The target is a bacterial polymerase nucleotidyl transferase domain-containing protein.

Target sequence: MNKSEIIEILKTLKPQYQQEGMNIVGLFGSFARGEEKSDSDVDIVYEIEKGKTFSMFKYLKYLADLEKSLQHKVDLVRAETIKTDLKPYIYKDMIYV

Starting antibody Fv, numbered sequentially along each chain: VH: QVQLTESGPGLVAPSQSLSITCTVSGFSLTSYDVHWVRQPPGKGLEWLVVIRRGGGKHYNSALKSRLSISKDNSKSQVFLKMNSLQTDDTAMYYCARGSPPDYWGQGTTLTVSS VL: DIELTQSPATLSVTPGDSVSLSCRASQSVYAKLHWYQQKSHESPRLLIKYAKIRASGIPSRFSGSGSGTDFTLSINSVETEDFGMYFCQQDNSDPETFGGGTKLEIK

Structure prediction before any mutation:
């Protein structure tokens, strides 16, 4: 599975997640750069709808759903928690969904 | 080449147990989910169970009391067991890779007959 | 359980015709709806995943559309190898379920 397939699946799933308060922002990391290996994680930035809480139970549910849909280990990173020093590196290569 | 091959007993008497083995090649069981799906003769497809690449298991609730699934990652084998067989369990049994399943075995026929 | 209703049950067509097959879900499955072909005496073959994404190696004459509860598989210019059964499948909710199928047959 390459970055084009991952992006197409994420765009297809995005409306469902948005309806429940989770916005998929984009793909970053080795898949976004085309440098992935067979055991590479799929690195995804998400954000939570303003005024909503996102329980550990819901986080794990959506992590499991994404890992099923992408058939890869997924690394979900919440946009609001990204350290300022890391933002240029994460967003530099990010493919927005 | 990705391949899945089912191996089972063929004919079984009612009330007995079914054991089927799915042997895979061309991929690792640590990287892909494996599903079991059955098809009665001339009928549609019925999902039975999935074992996730990480070992998690999800059963069709209507059959859960009779089903068990396990795998041996090092032997590239997935095992399905079904207890208390009845004649309406007669079907082709498939194992299939991925979610949604993209590669399917050829299937193995189970006939439950008294 | 989510029921998938496929219509029509049978489509009789001549090679070269274009067809549409319908799948309706009893409740929303969002885009988690997939399409399979099954020819006589063969295993199912994945055609379309996530309503609209062609699986690897599937000819461009196959396409999918829809979301929520109403989905369509389209075949532009049916070829002789396309005759067989077509099933939809959802994996939004457990248990995963399949539709009853549409038989595509030669007129």
């Amino acid at each position: 599975m390459n970055k084009s397939e991952i992006i197409e699946i994420l765009k297809t799933l995005k409306p469902q997640y948005q309806q429940e308060g989770m916005n998929i922002v984009g793909l970053f990391g080795s898949f976004a750069r085309g440098e992935e290996k067979s055991d590479s994680d799929v690195d995804i930035v998400y954000e939570i709808e303003k005024g909503k809480t996102f329980s550990m139970f819901k986080y794990l549910k959506y992590l499991a759903d994404l890992e099923k849909s992408l058939q890869h280990k997924v690394d979900l990173v919440r946009a609001e928690t990204i350290k300022t020093d890391l933002k240029p590196y994460i967003y530099k290569d990010m493919i927005y969904v | 080449q990705v391949q899945l091959t089912e191996s089972g007993p063929g004919l079984v008497a009612p009330s007995q147990s079914l054991s089927i083995t799915c042997t895979v090649s061309g991929f690792s069981l640590t990287s892909y989910d494996v599903h079991w799906v059955r098809q009665p003769p001339g009928k549609g497809l019925e999902w039975l169970v999935v074992i996730r690449r990480g070992g998690g298991k999800h059963y069709n609730s209507a059959l859960k009391s009779r089903l068990s699934i396990s795998k041996d990652n090092s032997k590239s084998q997935v095992f399905l067991k079904m207890n208390s067989l009845q004649t309406d369990d007669t079907a082709m049994y498939y194992c299939a890779r991925g979610s949604p399943p993209d590669y399917w075995g050829q299937g193995t026929t189970l006939t439950v007959s008294s | 359980d989510i029921e998938l209703t496929q219509s029509p049950a049978t489509l009789s067509v001549t090679p070269g015709d274009s067809v549409s097959l319908s799948c309706r879900a009893s409740q929303s499955v969002y885009a988690k709806l997939h399409w399979y072909q099954q020819k006589s005496h063969e295993s199912p073959r994945l055609l379309i995943k996530y309503a609209k994404i062609r699986a690897s190696g599937i000819p461009s004459r196959f396409s999918g559309s829809g979301s929520g509860t109403d989905f369509t598989l389209s075949i532009n210019s049916v070829e002789t190898e396309d005759f067989g059964m077509y099933f939809c499948q959802q994996d939004n909710s457990d248990p995963e379920t399949f539709g009853g199928g549409t038989k595509l047959e030669i007129k």

All structures and effects described here came from computational prediction, and none was measured.

## Trial 1

In silico, heavy S31->G with light Y30->R sharply lowered affinity relative to the starting baseline. In CDR-L1, arginine kept the tyrosine's packing against target Q16 and added salt bridges to target E20 and D65. Heavy 31, in CDR-H1, only grazed target Q71 before and after. These contacts did not explain the loss, and neither mutation could be singled out.

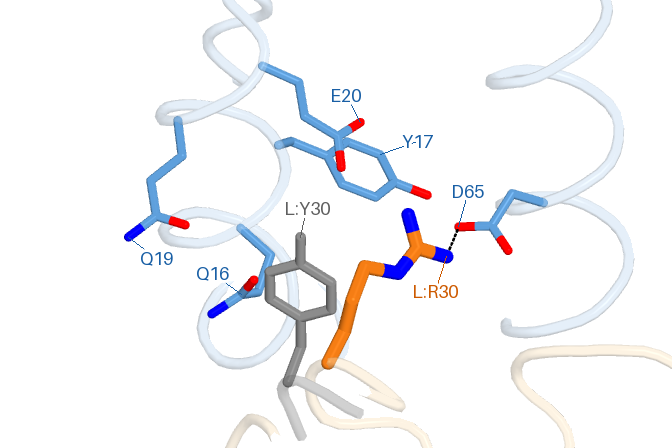
Light Y30->R near target Q16, E20 and D65, with the old side chain gray, the new one orange and target residues blue. The close-ups each come from a single predicted structure, whose polar contacts are dashed; the discussion ignores those that don't recur across predictions.

## Trial 2

Heavy P101->L with light Y30->G was a predicted regression from the baseline. Heavy 101, in CDR-H3, made no lasting target contact in either form. Glycine gave up most of the packing on target Q16, while the light A31 backbone gained a hydrogen bond to it. Light E96 paired with target K68, but heavy D33, light K49 and light Y50 lost polar contacts with target Q71, E5 and S69, respectively, suggesting a wider disturbance.

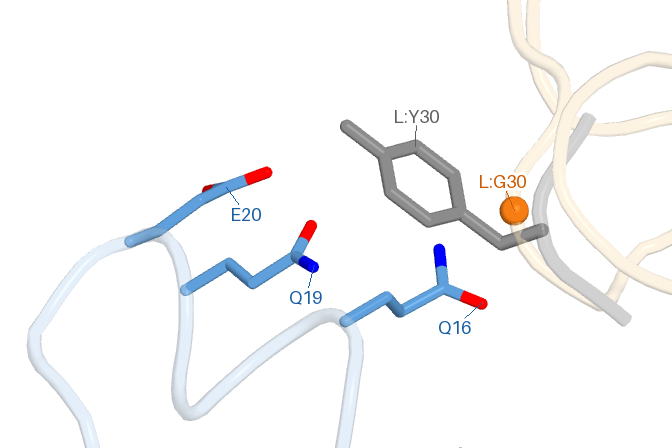
Light Y30->G near target Q16, Q19 and E20.

## Trial 3

The variant with heavy R53->G and heavy S99->A was expected to bind more tightly than the baseline. In CDR-H2, glycine surrendered the arginine's salt bridge to target E67, its packing on target H72 and its hydrogen bonds to their backbones. In CDR-H3, alanine packed on target K68 as serine had. Light Y50 gained packing on target T12, and light K49 lost its bridge to target E5.

Alanine may have better suited the hydrocarbon stem of the lysine, or the arginine's contacts may have cost more in lost water and flexibility than they returned. Both mutations entered the baseline.

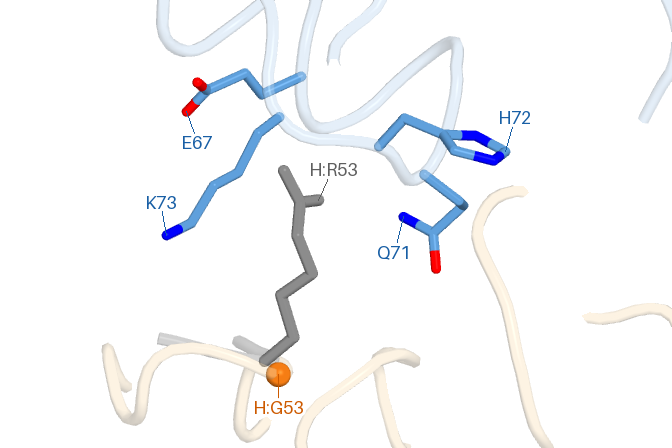
Heavy R53->G near target E67, Q71 and H72.

## Trial 4

Modelled affinity fell with light Y50->V and light N92->F. In CDR-L2, the tyrosine had packed on target I9, T12 and S69 and hydrogen-bonded to S69, whereas valine reached only target T12 and L13. It was probably too short to cover this helical patch. Light 92, in CDR-L3, still scarcely met target Q16. Contacts gained by light Y30 with target Q19, and by light K49 with target E5, did not compensate.

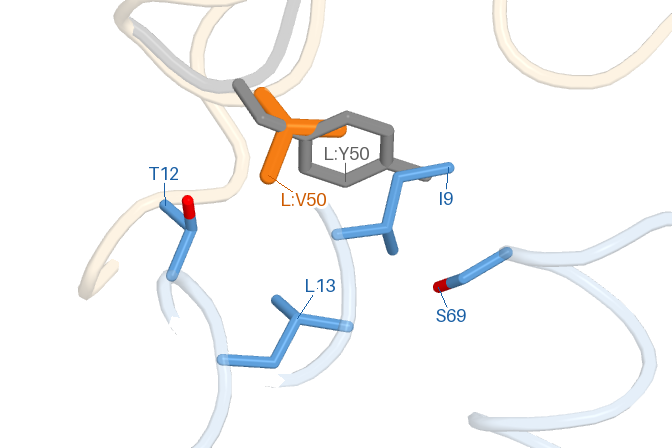
Light Y50->V near target I9, T12, L13 and S69.

## Trial 5

Light K32->Y was predicted to be a large step back. This CDR-L1 lysine had lain against target L13 and formed a salt bridge with target D65. Tyrosine kept the L13 contact and added packing and a hydrogen bond at target Q16, but the bridge disappeared, as did light Y50's contact with target T12. A positive charge facing D65 appeared to be worth more than the added contacts.

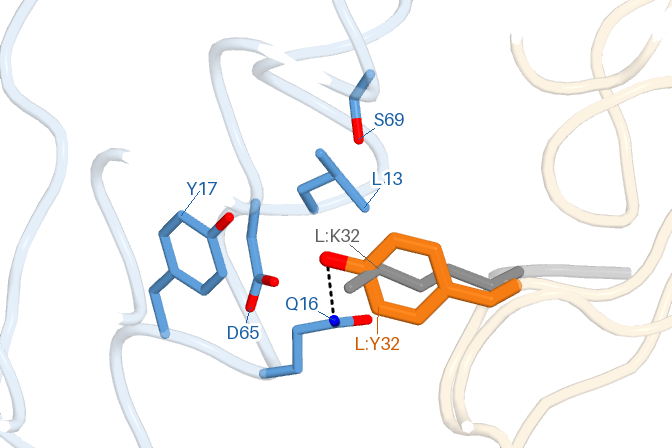
Light K32->Y near target L13, Q16 and D65.

## Trial 6

With light Y30->S and light D91->Y, the expectation was much weaker binding. The variant could not be placed reliably on the target, so its contacts were unknown. In the baseline, light D91 of CDR-L3 had held target K68 through packing, a backbone hydrogen bond and a salt bridge. Replacing that acid with a bulky neutral ring was a plausible cause, although the mutation facing target Q16 may have contributed.

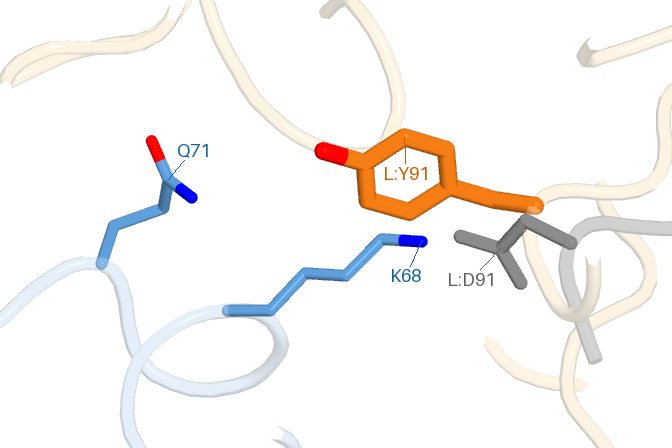
Light D91->Y near target K68 and Q71.

## Trial 7

Heavy D33->L with light I53->V greatly reduced computed affinity and left the binding geometry uncertain. Heavy D33, in CDR-H1, had hydrogen-bonded to target Q71 through its backbone and its side chain, and a leucine side chain cannot form such bonds. Valine shortened the CDR-L2 residue that had rested on target E8 and I9. Either change could have mattered.

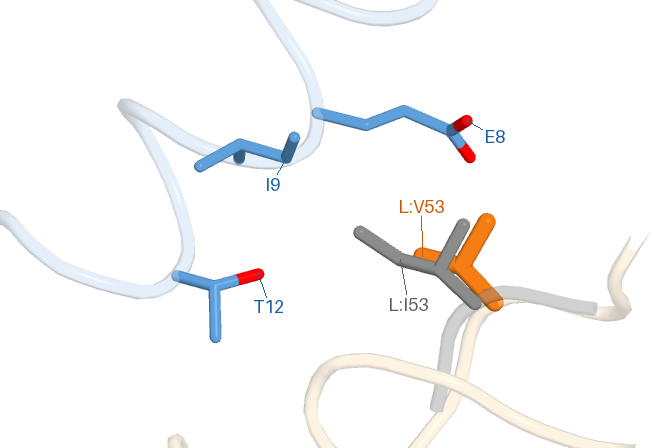
Light I53->V, laid onto the earlier design's pose, near target E8, I9 and T12.

## Trial 8

Heavy G98->N made no appreciable difference to predicted binding. The CDR-H3 glycine had only brushed target Q71, and asparagine packed against it. There was evidently room for this side chain, but the added contact brought no clear benefit, and the baseline kept glycine.

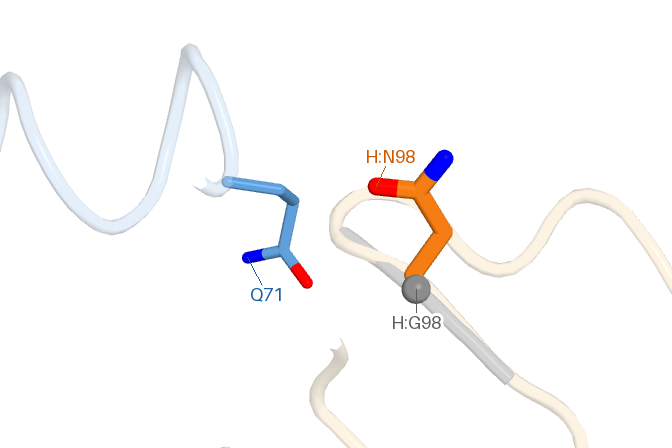
Heavy G98->N beside target Q71.

## Trial 9

The variant with heavy G98->S and light K32->D was expected to bind far more weakly. No trustworthy arrangement of the complex emerged. Aspartate would have put a negative charge where lysine had paired with target D65, and offered less hydrocarbon to target L13. That fitted trial 5, but the serine introduced near target Q71 could also have been responsible.

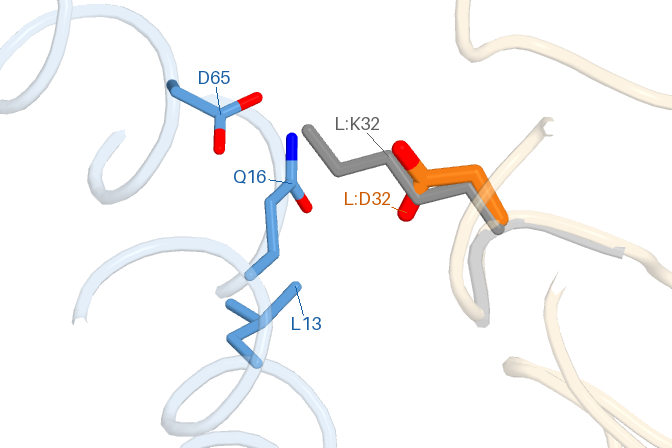
Light K32->D, laid onto the earlier design's pose, near target L13, Q16 and D65.

## Trial 10

In silico, light Y30->Q lowered affinity. Glutamine packed on target Q16, as tyrosine had, and added a hydrogen bond to it. The contacts therefore gave no clear reason for the decline, although a hydrogen bond between flexible polar side chains often gains little over the bonds they would make with water.

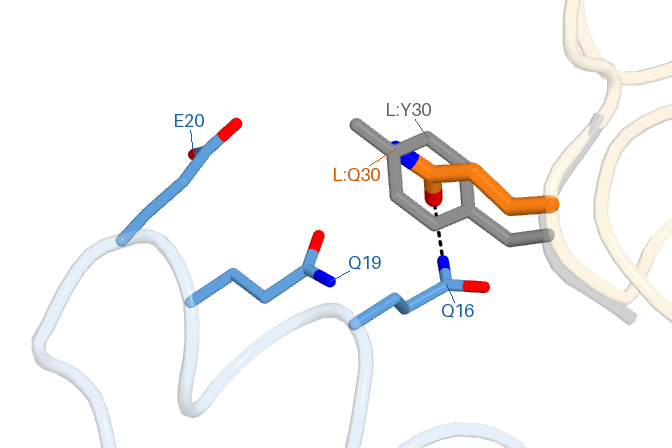
Light Y30->Q near target Q16, Q19 and E20.

## Trial 11

Heavy G98->S alone was a large predicted regression. Serine, like glycine, made only glancing contact with target Q71, leaving the loss unexplained. A simple need for glycine seemed unlikely, since the larger asparagine had been tolerated. The result also meant that trial 9 could not be blamed on charge reversal alone.

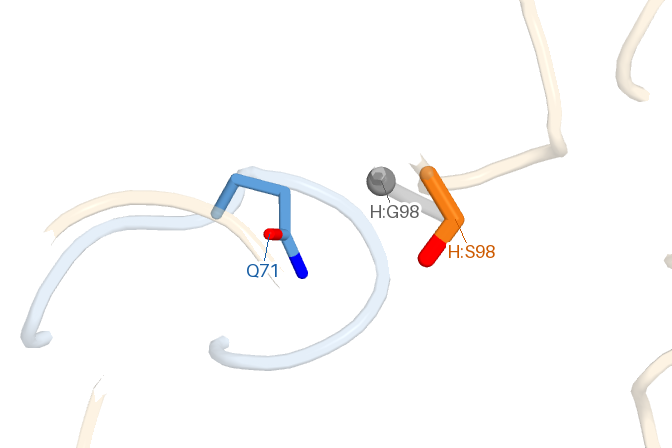
Heavy G98->S beside target Q71.

## Trial 12

With heavy Y32->L and light N92->Q, tighter binding was expected. In CDR-H1, leucine packed against target Q71, which tyrosine had hardly reached. In CDR-L3, glutamine, one methylene longer than asparagine, turned a marginal contact with target Q16 into a hydrogen bond. Better shape at one site and better reach at the other were both plausible contributors, and the pair joined the baseline together.

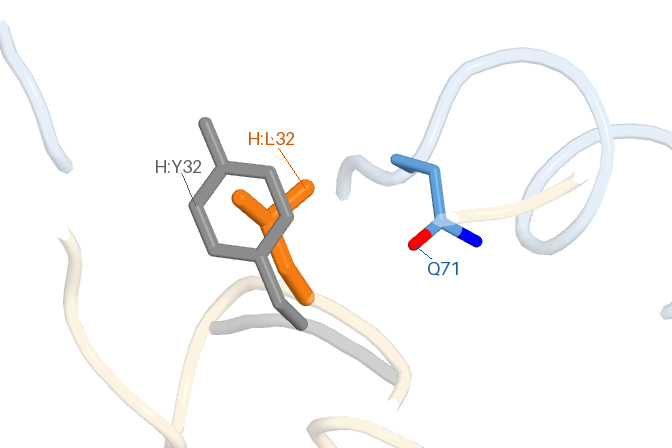
Heavy Y32->L beside target Q71.

## Trial 13

Heavy D33->Q with light I53->K weakened modelled binding. Glutamine kept the packing and backbone hydrogen bond at target Q71 but lost the side-chain bond. Lysine formed a salt bridge with target E8 while giving up target I9. Light K32 and Y50 also came away from target L13, and Y50 lost its bond to the target S69 backbone. The new bridge, even with light E96 now pairing with target K68, apparently could not offset these losses.

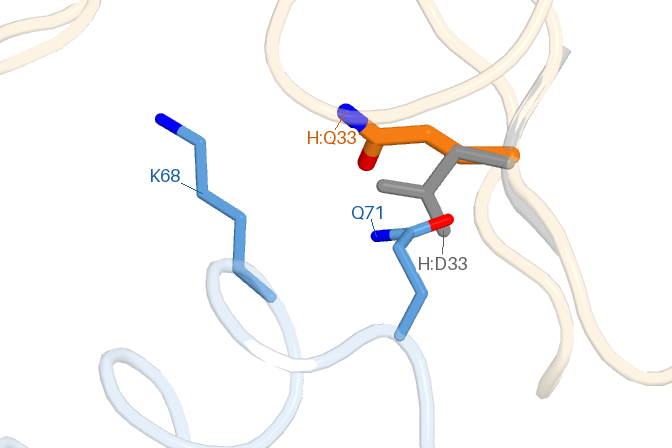
Heavy D33->Q near target K68 and Q71.

## Trial 14

Heavy A99->P with light Y30->H fell far below the baseline in predicted affinity. Histidine preserved packing on target Q16. Proline still packed on target K68 and gained a backbone hydrogen bond to target Q71, but heavy D33 lost its whole grip on Q71. The rigid proline may have reshaped CDR-H3 and displaced that interaction, though it was not tested alone.

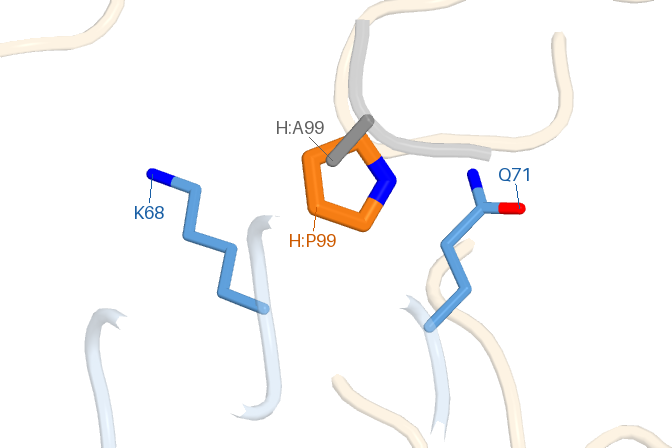
Heavy A99->P near target K68 and Q71.

## Trial 15

The variant with heavy L32->E and heavy R52->W was expected to bind much more weakly, and its position on the target was unresolved. Glutamate put a charge where leucine had packed on target Q71. Tryptophan replaced a CDR-H2 arginine that had packed on target K68 despite their like charges. Any relief of that repulsion was perhaps outweighed by the ring's bulk or the cost of burying the acid.

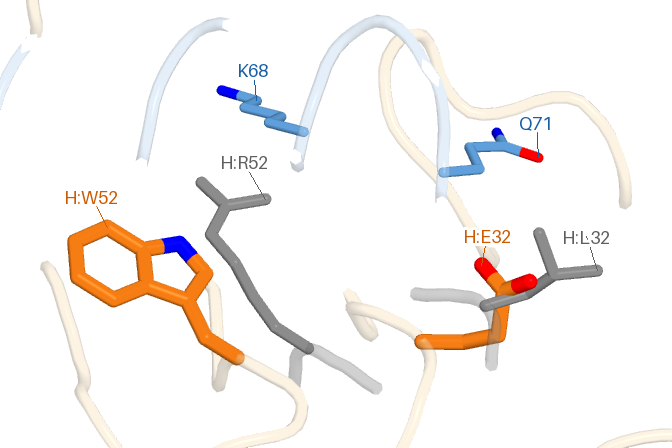
Heavy R52->W and heavy L32->E near target K68 and Q71.

## Trial 16

Light Y50->F raised computed affinity. Removing the hydroxyl ended hydrogen bonding to target S69, and the ring lost contact with target T12, but it still packed on target I9, L13 and S69. Light E96 also gained a salt bridge to target K68. The ring seemed to be what this largely nonpolar patch needed, while the hydroxyl may not have repaid the cost of shedding water. Phenylalanine entered the baseline.

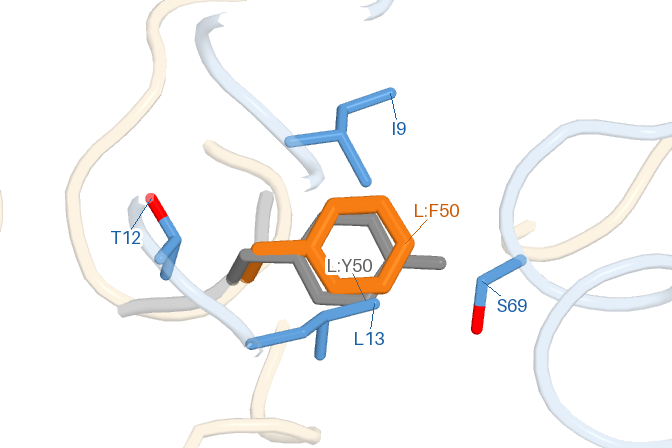
Light Y50->F near target I9, T12, L13 and S69.

## Trial 17

Light Y30->G alone left predicted binding about level with the baseline. Most packing on target Q16 vanished, but the light A31 backbone hydrogen-bonded to it, as in trial 2, and may have compensated. The ring was thus dispensable here. This cast suspicion on heavy P101->L in that earlier trial, although the baseline had since changed. Tyrosine was retained.

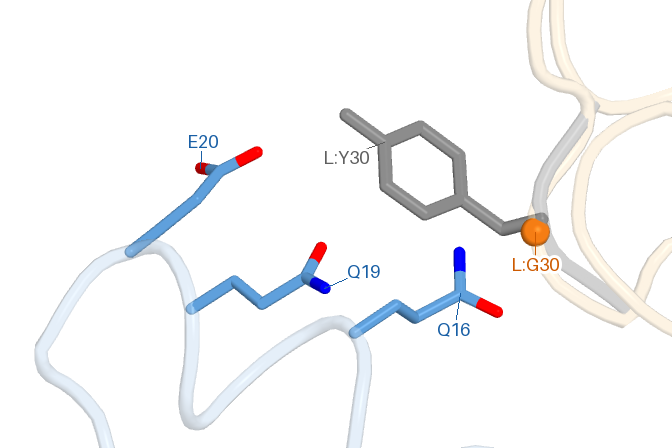
Light Y30->G near target Q16, Q19 and E20.

## Trial 18

With light Y30->E and light F50->H, weaker binding was expected. Glutamate packed on and hydrogen-bonded to target Q16, while light Q92 lost its own bond there. Histidine kept target I9 and gained packing and a hydrogen bond at target T12, but left target L13 and S69. Light I53 replaced light K52 against T12, and light K32 lost L13. A polar ring may have suited this patch poorly, or glutamate may have competed for Q16.

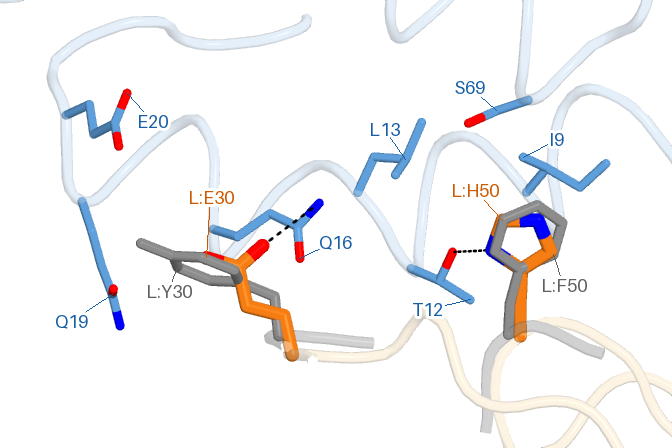
Light F50->H and light Y30->E near target I9, T12, L13, Q16 and S69.

## The final design

The best design was the baseline set in trial 16, carrying heavy Y32->L, R53->G and S99->A with light Y50->F and N92->Q. It had a confidently modelled interface and was predicted to bind far better than the start.

Final sequence: VH: QVQLTESGPGLVAPSQSLSITCTVSGFSLTSLDVHWVRQPPGKGLEWLVVIRGGGGKHYNSALKSRLSISKDNSKSQVFLKMNSLQTDDTAMYYCARGAPPDYWGQGTTLTVSS VL: DIELTQSPATLSVTPGDSVSLSCRASQSVYAKLHWYQQKSHESPRLLIKFAKIRASGIPSRFSGSGSGTDFTLSINSVETEDFGMYFCQQDQSDPETFGGGTKLEIK

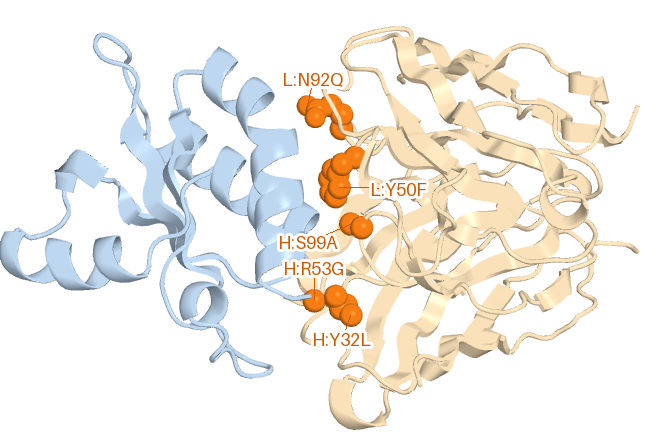
The final complex, with the target pale blue, the binder pale orange and side chains that differ from the start as orange spheres.

## What the target wants

The predictions favored nonpolar cover for the target helix bearing I9 and L13. The clearest choice was phenylalanine at light 50, with light I53 on target E8 and I9 and light K52 on target T12. Variants that shortened light 50 or 53, or made them more polar, lost ground, though each carried a second mutation.

Around that patch, the favored design matched charges: light K32 faced target D65, light K49 faced target E5, and light D91 and E96 faced target K68. Heavy R52 and the small, nonpolar heavy A99 also packed on K68. Target Q71 was best served by the hydrogen bonds of heavy D33, with heavy L32 alongside, and target Q16 by light Q92 and Y30, although glycine did about as well as that tyrosine. Heavy 53 needed no side chain in the favored design.

The predictions argued most directly against tyrosine at light 32, serine at heavy 98 and glutamine at light 30, and less directly against replacing heavy D33 or light D91 or putting proline at heavy 99. Extra salt bridges and hydrogen bonds were no guarantee of improvement, especially when they came at the expense of the contacts with target L13, D65 or Q71.